# Substitutions in a minibinder for acyl-CoA thioesterase

The target is a bacterial acyl-CoA thioesterase.

Target sequence: MQPPDANSNGFVHGGSIMKLVDTIAGVAAIRHAQSRVVTAQVDSLSFLAPVHIGDVVTFEAVVTQAWHTSMEVKVVVHREDALRGERTLTTTAYLTMVAVDQDGHPVEIPSLEPSTDRERERQAAAEVRREERIHLRERLGT

Starting binder sequence: HIDWDLVVRVLYKAAADIVEEYLRAGESEEARRGPVYIILKYWTYKDGSVEAKVTMLPADAPN

In silico complex, binder last:
Amino acid sequence: MQPPDANSNGFVHGGSIMKLVDTIAGVAAIRHAQSRVVTAQVDSLSFLAPVHIGDVVTFEAVVTQAWHTSMEVKVVVHREDALRGERTLTTTAYLTMVAVDQDGHPVEIPSLEPSTDRERERQAAAEVRREERIHLRERLGT
Amino acid sequence: HIDWDLVVRVLYKAAADIVEEYLRAGESEEARRGPVYIILKYWTYKDGSVEAKVTMLPADAPN
Repeated sequence: MQPPDANSNGFVHGGSIMKLVDTIAGVAAIRHAQSRVVTAQVDSLSFLAPVHIGDVVTFEAVVTQAWHTSMEVKVVVHREDALRGERTLTTTAYLTMVAVDQDGHPVEIPSLEPSTDRERERQAAAEVRREERIHLRERLGT
Repeated sequence: HIDWDLVVRVLYKAAADIVEEYLRAGESEEARRGPVYIILKYWTYKDGSVEAKVTMLPADAPN
């Protein structure tokens, strides 16, 4: 059975994957910020392999760093062929989410408090990605 | 055929329930500030039915 979101090859349309990526990133951001959030930017999103109709699909979202009113969220997507059980990384994404009040104005959020070296490394990597985004905007005047 | 709007509603509803449970549990301020994974697992069965499950795990949890 071919849903409207599938292309003619039986793959799940990338737009459907992107919708779920954005949705679960929002959930992770809401959990941290304890407020409404909006997607300010999809900093990067890479489709590495297709997702097939009938696959078992896993989305994993985590807030990697929080600033004054914004957060970076990392999302990874894996697929499993239901018959073979092989797990394949299909999508990676980084999104910037902003916490907002009911009028859409940014609100202050708690800091992210890592407790392990792996969590601290992930937070440090997020700082590097942010610095590179800012640097590029300054060089290009955007 | 897969009802993608249903999948999105299931995801949003399950995630809201998880957040509500955390607020009711009264976790320490430090625990609430720690990173966690939000995990959606999604299945499509041959009869066209869909199952989805949302969980929350500490960021250093396995798998």

Every structure here, and every gain, loss or tie in binding, is computed rather than measured.

## The second helix and first strand

The first candidate is R33G. In the binder's second helix, R33 rests against target P110 and holds target E113 through a salt bridge and a backbone hydrogen bond. Would R33G leave binding unaffected?

Prediction: No, binding drops sharply, and no reliable pose emerges. Glycine removes the charge and may also loosen the helix.

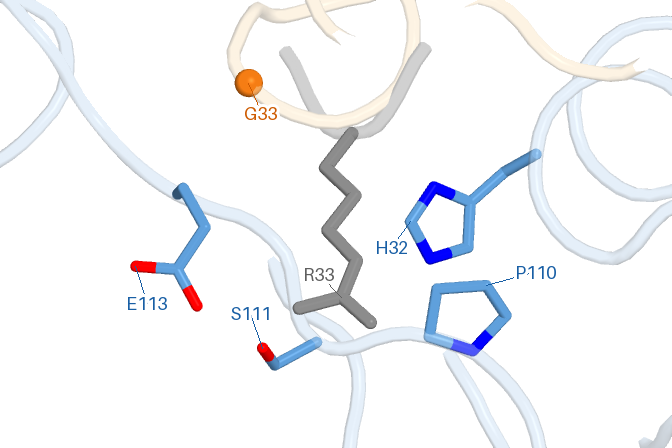
R33G near target H32, P110, S111 and E113, with the old side chain gray, the new one orange and target residues blue. These views use one predicted model apiece and draw its polar contacts as dashes; a bond that most other predictions lack is treated as absent in the text.

T44, on the binder's first strand, only grazes target G54 and D55. After T44Y, how well does the binder bind?

Prediction: Probably less well. The candidate cannot be placed with confidence, so crowding by the ring is only a guess.

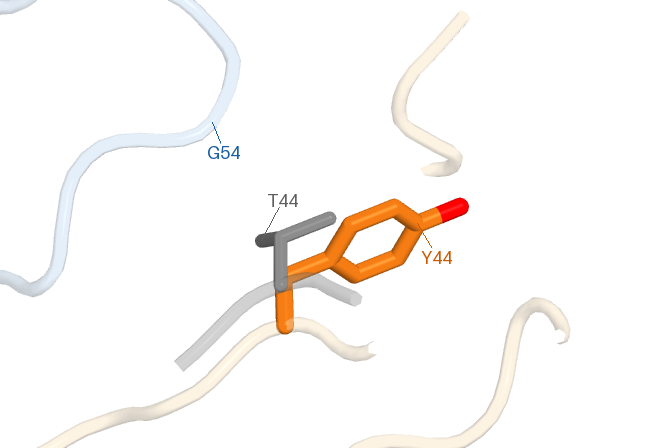
T44Y beside target G54.

Next come V7L, R33A, I38W and A59M. Binder V7 touches target L20, R33 pairs with target E113, and loop residue A59 meets target E119. From the strand, I38 nestles against target I24, V27 and A28. Is the combination enhancing, neutral or detrimental?

Prediction: Strongly detrimental, with no dependable pose. Losing the salt bridge and enlarging position 38 are both plausible causes.

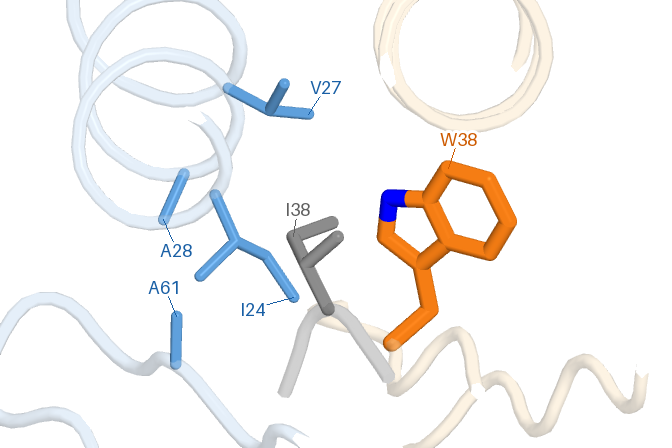
I38W laid onto the earlier design's pose, with target I24, V27, A28 and A61.

Binder strand residue Y37 lies against target V62 and hydrogen-bonds to target R122. Would Y37K help or hurt?

Prediction: Help, greatly. This becomes the parent sequence, on which further substitutions are made. K37 only skims target E60, A61 and V62, but the binder's first helix gains contacts with target V27, R31 and Q34. Lysine may complement the nearby glutamate, or removing the ring may let the binder settle differently.

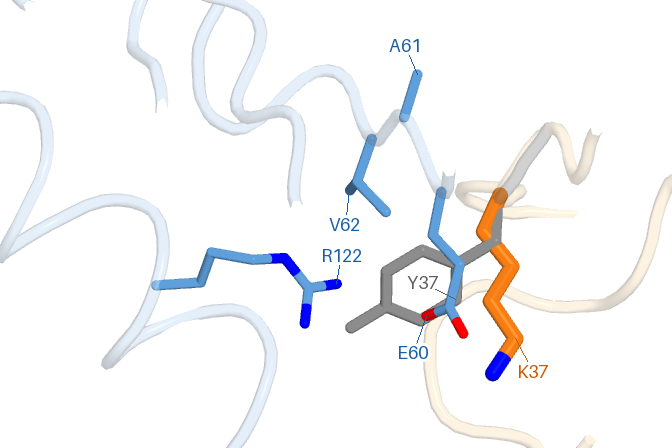
Y37K with target E60, A61, V62 and R122.

## The first helix and the strand pairing

One candidate combines Y12F, V19A, Y22I and D60L. Along the binder's first helix, Y12 touches target T23, V19 brushes target I30 and Y22 meets target Q34. Loop residue D60 forms salt bridges with target R118 and R122. Is binding unaffected?

Prediction: Yes, essentially, so the parent sequence stays. The pose shifts, with F12 against target K19, L20 and T23, and I22 against target I30 and R31. This packing may offset the lost salt bridges.

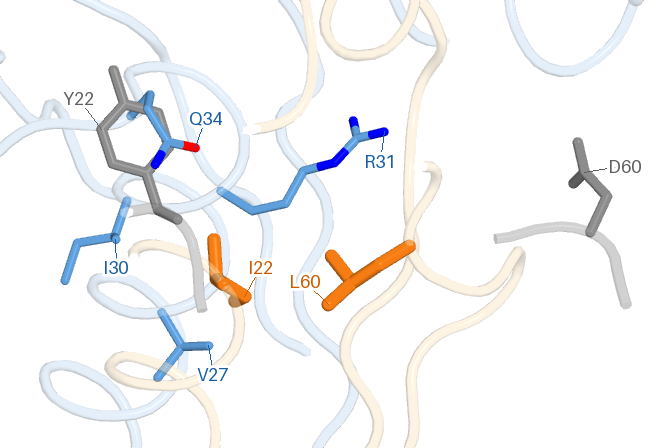
Y22I and D60L, with the old binder laid onto the new pose, and target V27, I30, R31 and Q34.

Now take L11G, Y12Q, G34R and T44L. Binder L11 covers target T23, I24 and V27, Y12 meets target T23, and loop residue G34 grazes target R31. T44 hydrogen-bonds to the backbone of target G54. How well does this candidate bind?

Prediction: Probably better, and all four substitutions enter the parent sequence. L44 makes backbone hydrogen bonds with target G54 and D55 and leans on target V57, while the other three make little contact. Longer strand pairing is a likely benefit, though no substitution is tested alone.

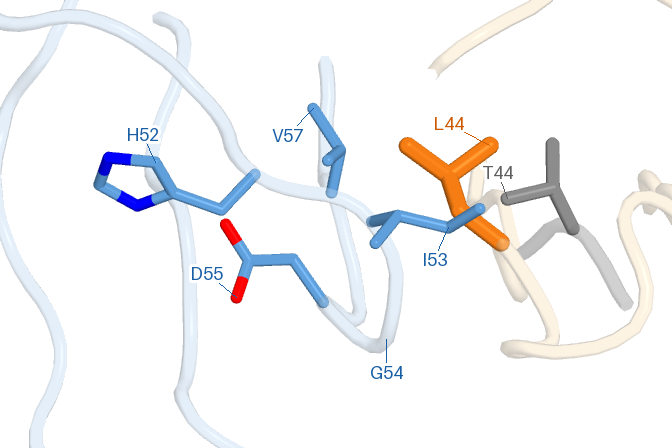
T44L with target H52, I53, G54, D55 and V57.

I18F, Y22M, K41Q and Y42V span helix and strand. Binder I18 and Y22 share target V27, K41 touches target V56, and Y42 covers target L20, V57 and F59. Is the effect enhancing, neutral or detrimental?

Prediction: Neutral, and the set is dropped. M22 meets target I30 and R31, while Q41 and V42 lose packing. The backbone bond from position 42 to target V57 survives and may matter more than the ring.

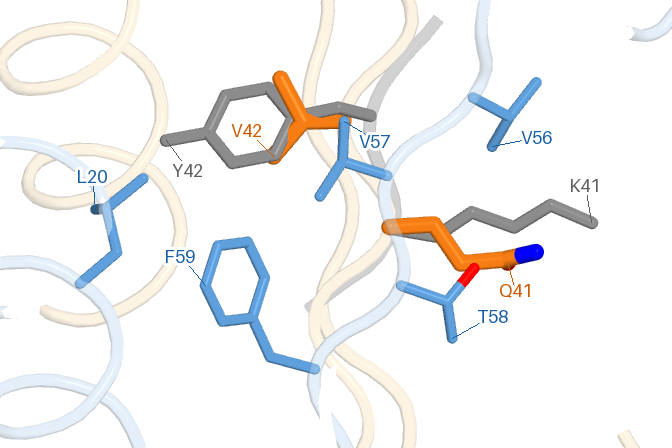
Y42V and K41Q with target L20, V56, V57, T58 and F59.

Consider W4D, G26N, I38M and Y42I. Early in the binder's first helix, W4 contacts target H13, S16, I17 and V51. Loop residue G26 skims target Q34, while I38 and Y42 cover hydrophobic target surface. Would these substitutions help or hurt?

Prediction: Neither, really, and none is kept. D4 hydrogen-bonds to target H13 and S16, perhaps compensating for the missing ring. Flexible, nonpolar M38 preserves isoleucine's contacts.

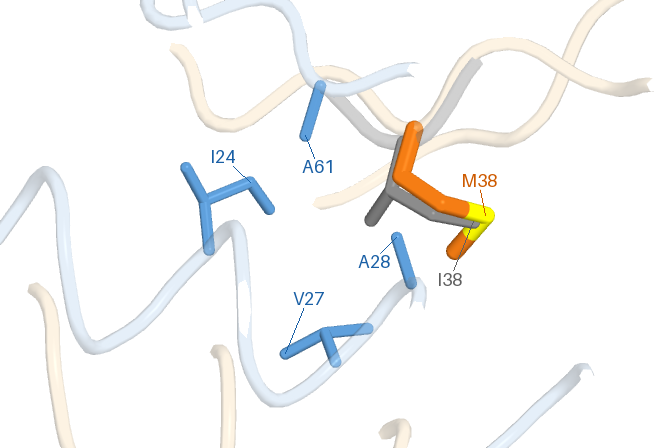
I38M with target I24, V27, A28 and A61.

Binder I18 rests on V27 in the target's helix. Would I18F alone leave binding unaffected?

Prediction: Yes, essentially, so isoleucine stays. F18 touches the same valine, suggesting that the larger side chain finds little more to cover.

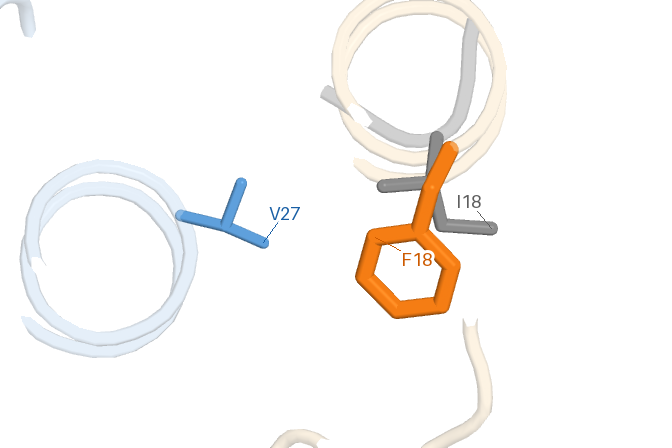
I18F beside target V27.

V8, in the binder's first helix, sits against target S16 and L20. How well does the binder bind after V8S?

Prediction: Probably about as well, and valine is retained. S8 hydrogen-bonds to target K19, and binder Q12 to target T23. These polar contacts may balance the lost hydrophobic packing.

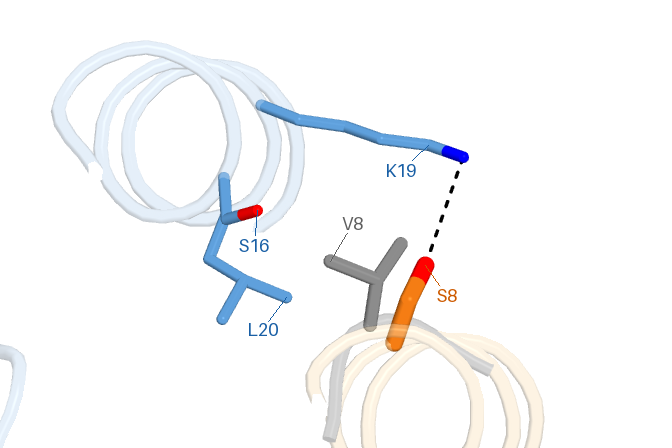
V8S with target S16, K19 and L20.

## The binder's loops

Another candidate carries L23T, G26T, R34N and D60Y. Binder helix residue L23 contacts target I30 and Q34. In the loops, G26 and R34 hardly reach the target, while D60 forms a salt bridge with target R122. Is this set enhancing, neutral or detrimental?

Prediction: Detrimental. T23 and T26 make no lasting contact, N34 forms a backbone hydrogen bond to target R31, and Y60 lies against target T116 and E119. Losing leucine's packing and the salt bridge may outweigh those additions.

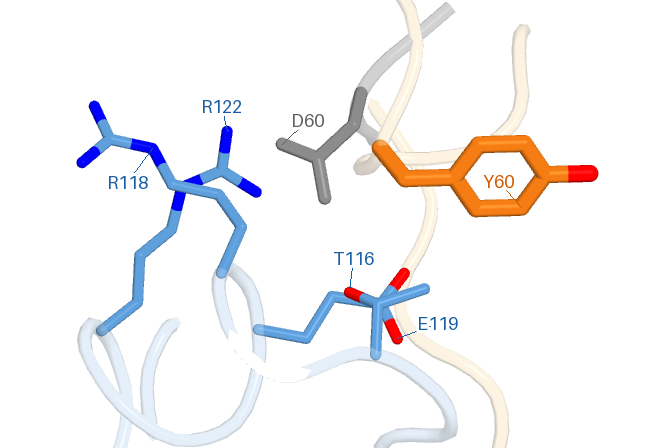
D60Y with target T116, R118, E119 and R122.

## The target's hydrophobic face

Next are I2T, W4T, Y22W and I38W. Binder I2 touches target V51, H52 and I53, with W4 alongside at target H13 and I17. Binder Y22 and I38 both contact target V27. Would the four help or hurt?

Prediction: Hurt, badly. T2, T4 and W22 all lose their hold, although W38 keeps the old contacts and adds target R31. Releasing the binder's N-terminal end probably contributes, and bulk at position 38 may too.

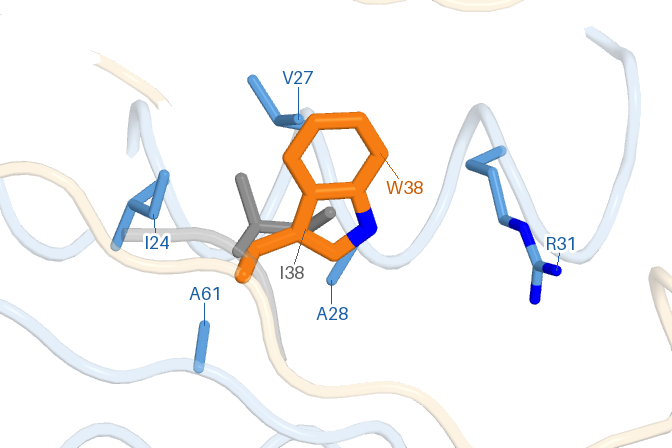
I38W with target I24, V27, A28, R31 and A61.

The ring of binder Y42 spans target L20, V57 and F59. Would Y42I alone leave binding unaffected?

Prediction: Yes, essentially, and tyrosine remains. I42 still touches target F59 and keeps the backbone bond to target V57. A smaller hydrophobic residue seems sufficient while the strands stay paired.

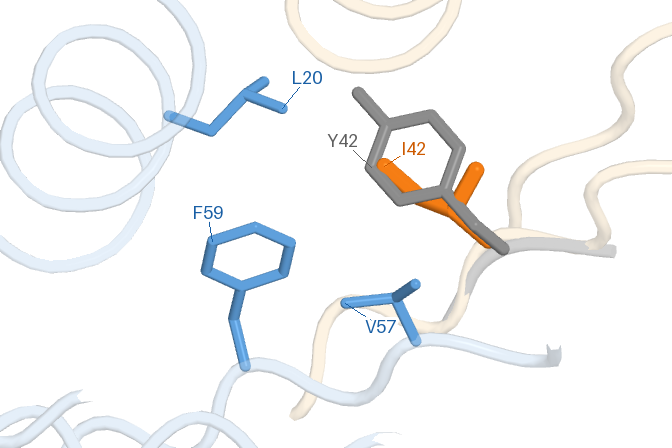
Y42I with target L20, V57 and F59.

V8L, V19W, E27D and V36E come together. Binder V8 touches target S16 and L20, and V19 touches target V27 and I30. Target R31 forms a salt bridge with binder E27 and rests against binder V36. How well does this candidate bind?

Prediction: Probably less well. L8 adds target K19, W19 loses target V27, and D27 and E36 both pair with target R31. The bulky tryptophan or a partly buried glutamate could be costly, but the contacts do not settle it.

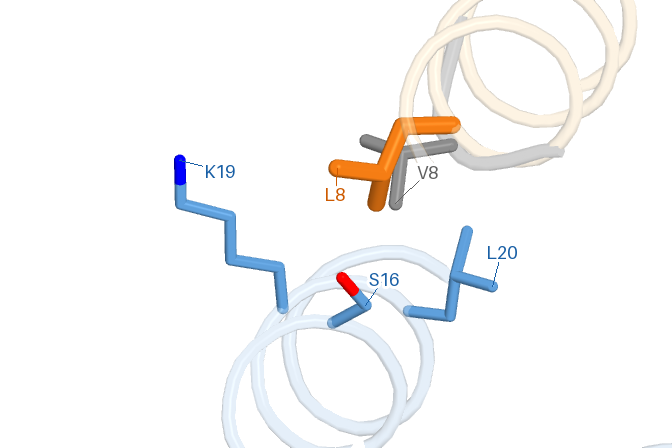
V8L with target S16, K19 and L20.

Now consider V7Y, P35Y, I38W and L40I. Binder V7 brushes target L20, and loop residue P35 meets target E119. On the strand, I38 and L40 share target I24, with L40 also against target F59. Is the effect enhancing, neutral or detrimental?

Prediction: Detrimental. Both tyrosines gain contacts and W38 reaches target R31, but I40 keeps only its backbone bond to target F59. Added contact at the edges may not repay a poorer central fit.

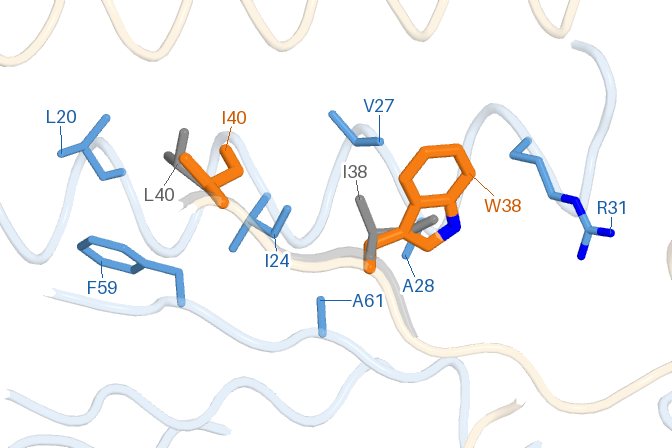
I38W and L40I with target L20, I24, V27, A28, R31, F59 and A61.

## Around target R31

From a binder loop, E27 forms a salt bridge with target R31. Would E27D alone help or hurt?

Prediction: Neither, really, so glutamate stays. The shorter aspartate still makes the bridge, suggesting that either acid has enough reach.

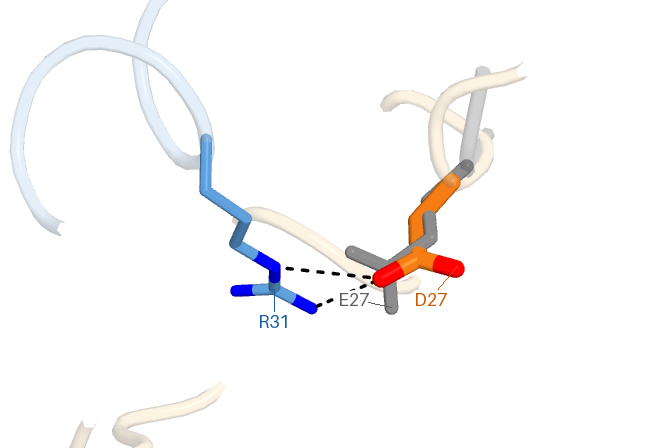
E27D beside target R31.

Take R32L, V36R, Y42F and Y45N. In the binder's second helix, R32 touches target R31 and Q34 and hydrogen-bonds to target H32. Along the strand, V36 meets target R31, Y42 covers target F59, and Y45 grazes target I53. Is binding unaffected?

Prediction: Yes, essentially, and the parent sequence stands. L32 keeps a backbone bond to target H32 and adds target P110, while F42 preserves the strand pairing. R36 puts a like charge beside target R31, a cost that new packing may offset.

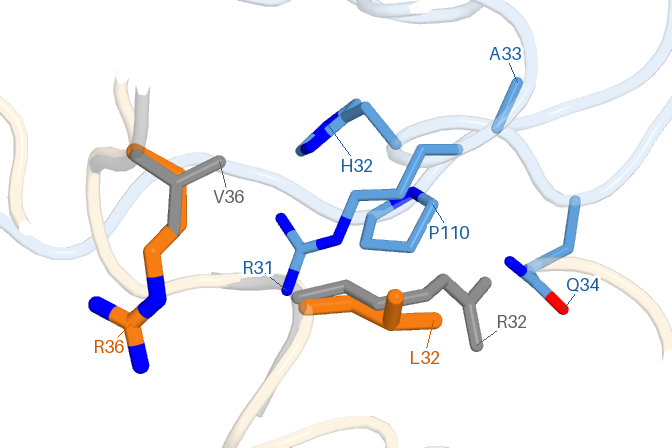
R32L and V36R with target R31, H32, A33, Q34 and P110.

Binder I38 sits against target I24, V27 and A28, with its backbone bonded to target A61. How well does the binder bind after I38R?

Prediction: Probably less well. R38 keeps these contacts, but binder I18 and Y22 lose target V27. A long, charged side chain probably suits this nonpolar patch poorly and disturbs the neighboring helix.

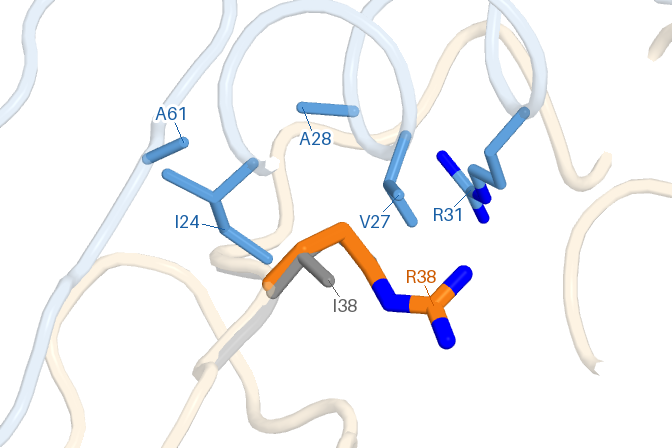
I38R with target I24, V27, A28, R31 and A61.

## What this target wants from a binder

The top-ranked design carries L11G, Y12Q, G34R, Y37K and T44L, and its predicted binding is far better than that of the starting binder.

Final sequence: HIDWDLVVRVGQKAAADIVEEYLRAGESEEARRRPVKIILKYWLYKDGSVEAKVTMLPADAPN

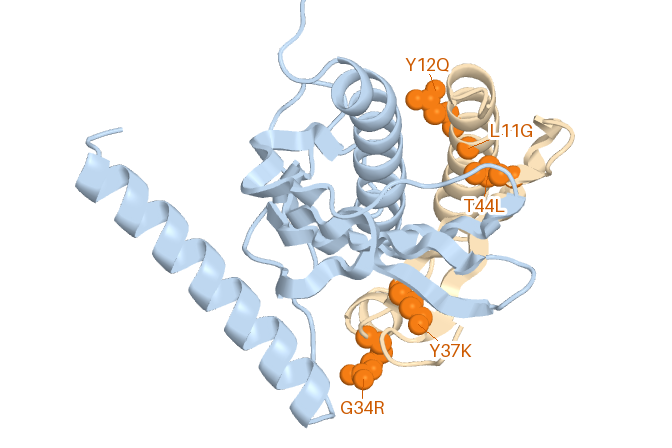
The whole final complex, with the target pale blue, the binder pale orange and side chains that differ from the start as orange spheres.

The predictions favor a binder strand whose positions 38, 40, 42 and 44 pair with the target's backbone from A61 to G54. Position 38 suits a medium-sized hydrophobic residue, while 42 accepts aromatic or smaller nonpolar ones. The best design has leucine at 40 and 44. Lysine in place of tyrosine at 37 gives the only predicted gain traceable to one substitution.

Around that strand, the favored design sets binder I2 and W4 against target V51, and lays binder I18, V19, Y22 and L23 across the surface around target V27 and I30. Complementary charges line the edges: an acid at binder 27 for target R31, arginine at 33 for target E113, and aspartate at 60 for target R122, though one candidate loses that last pair without a predicted penalty.

The predictions argue against glycine at binder position 33, arginine at 38 and tyrosine at 44. Tryptophan at 38 is also suspect: every candidate carrying it ranks lower, although it always comes with other substitutions.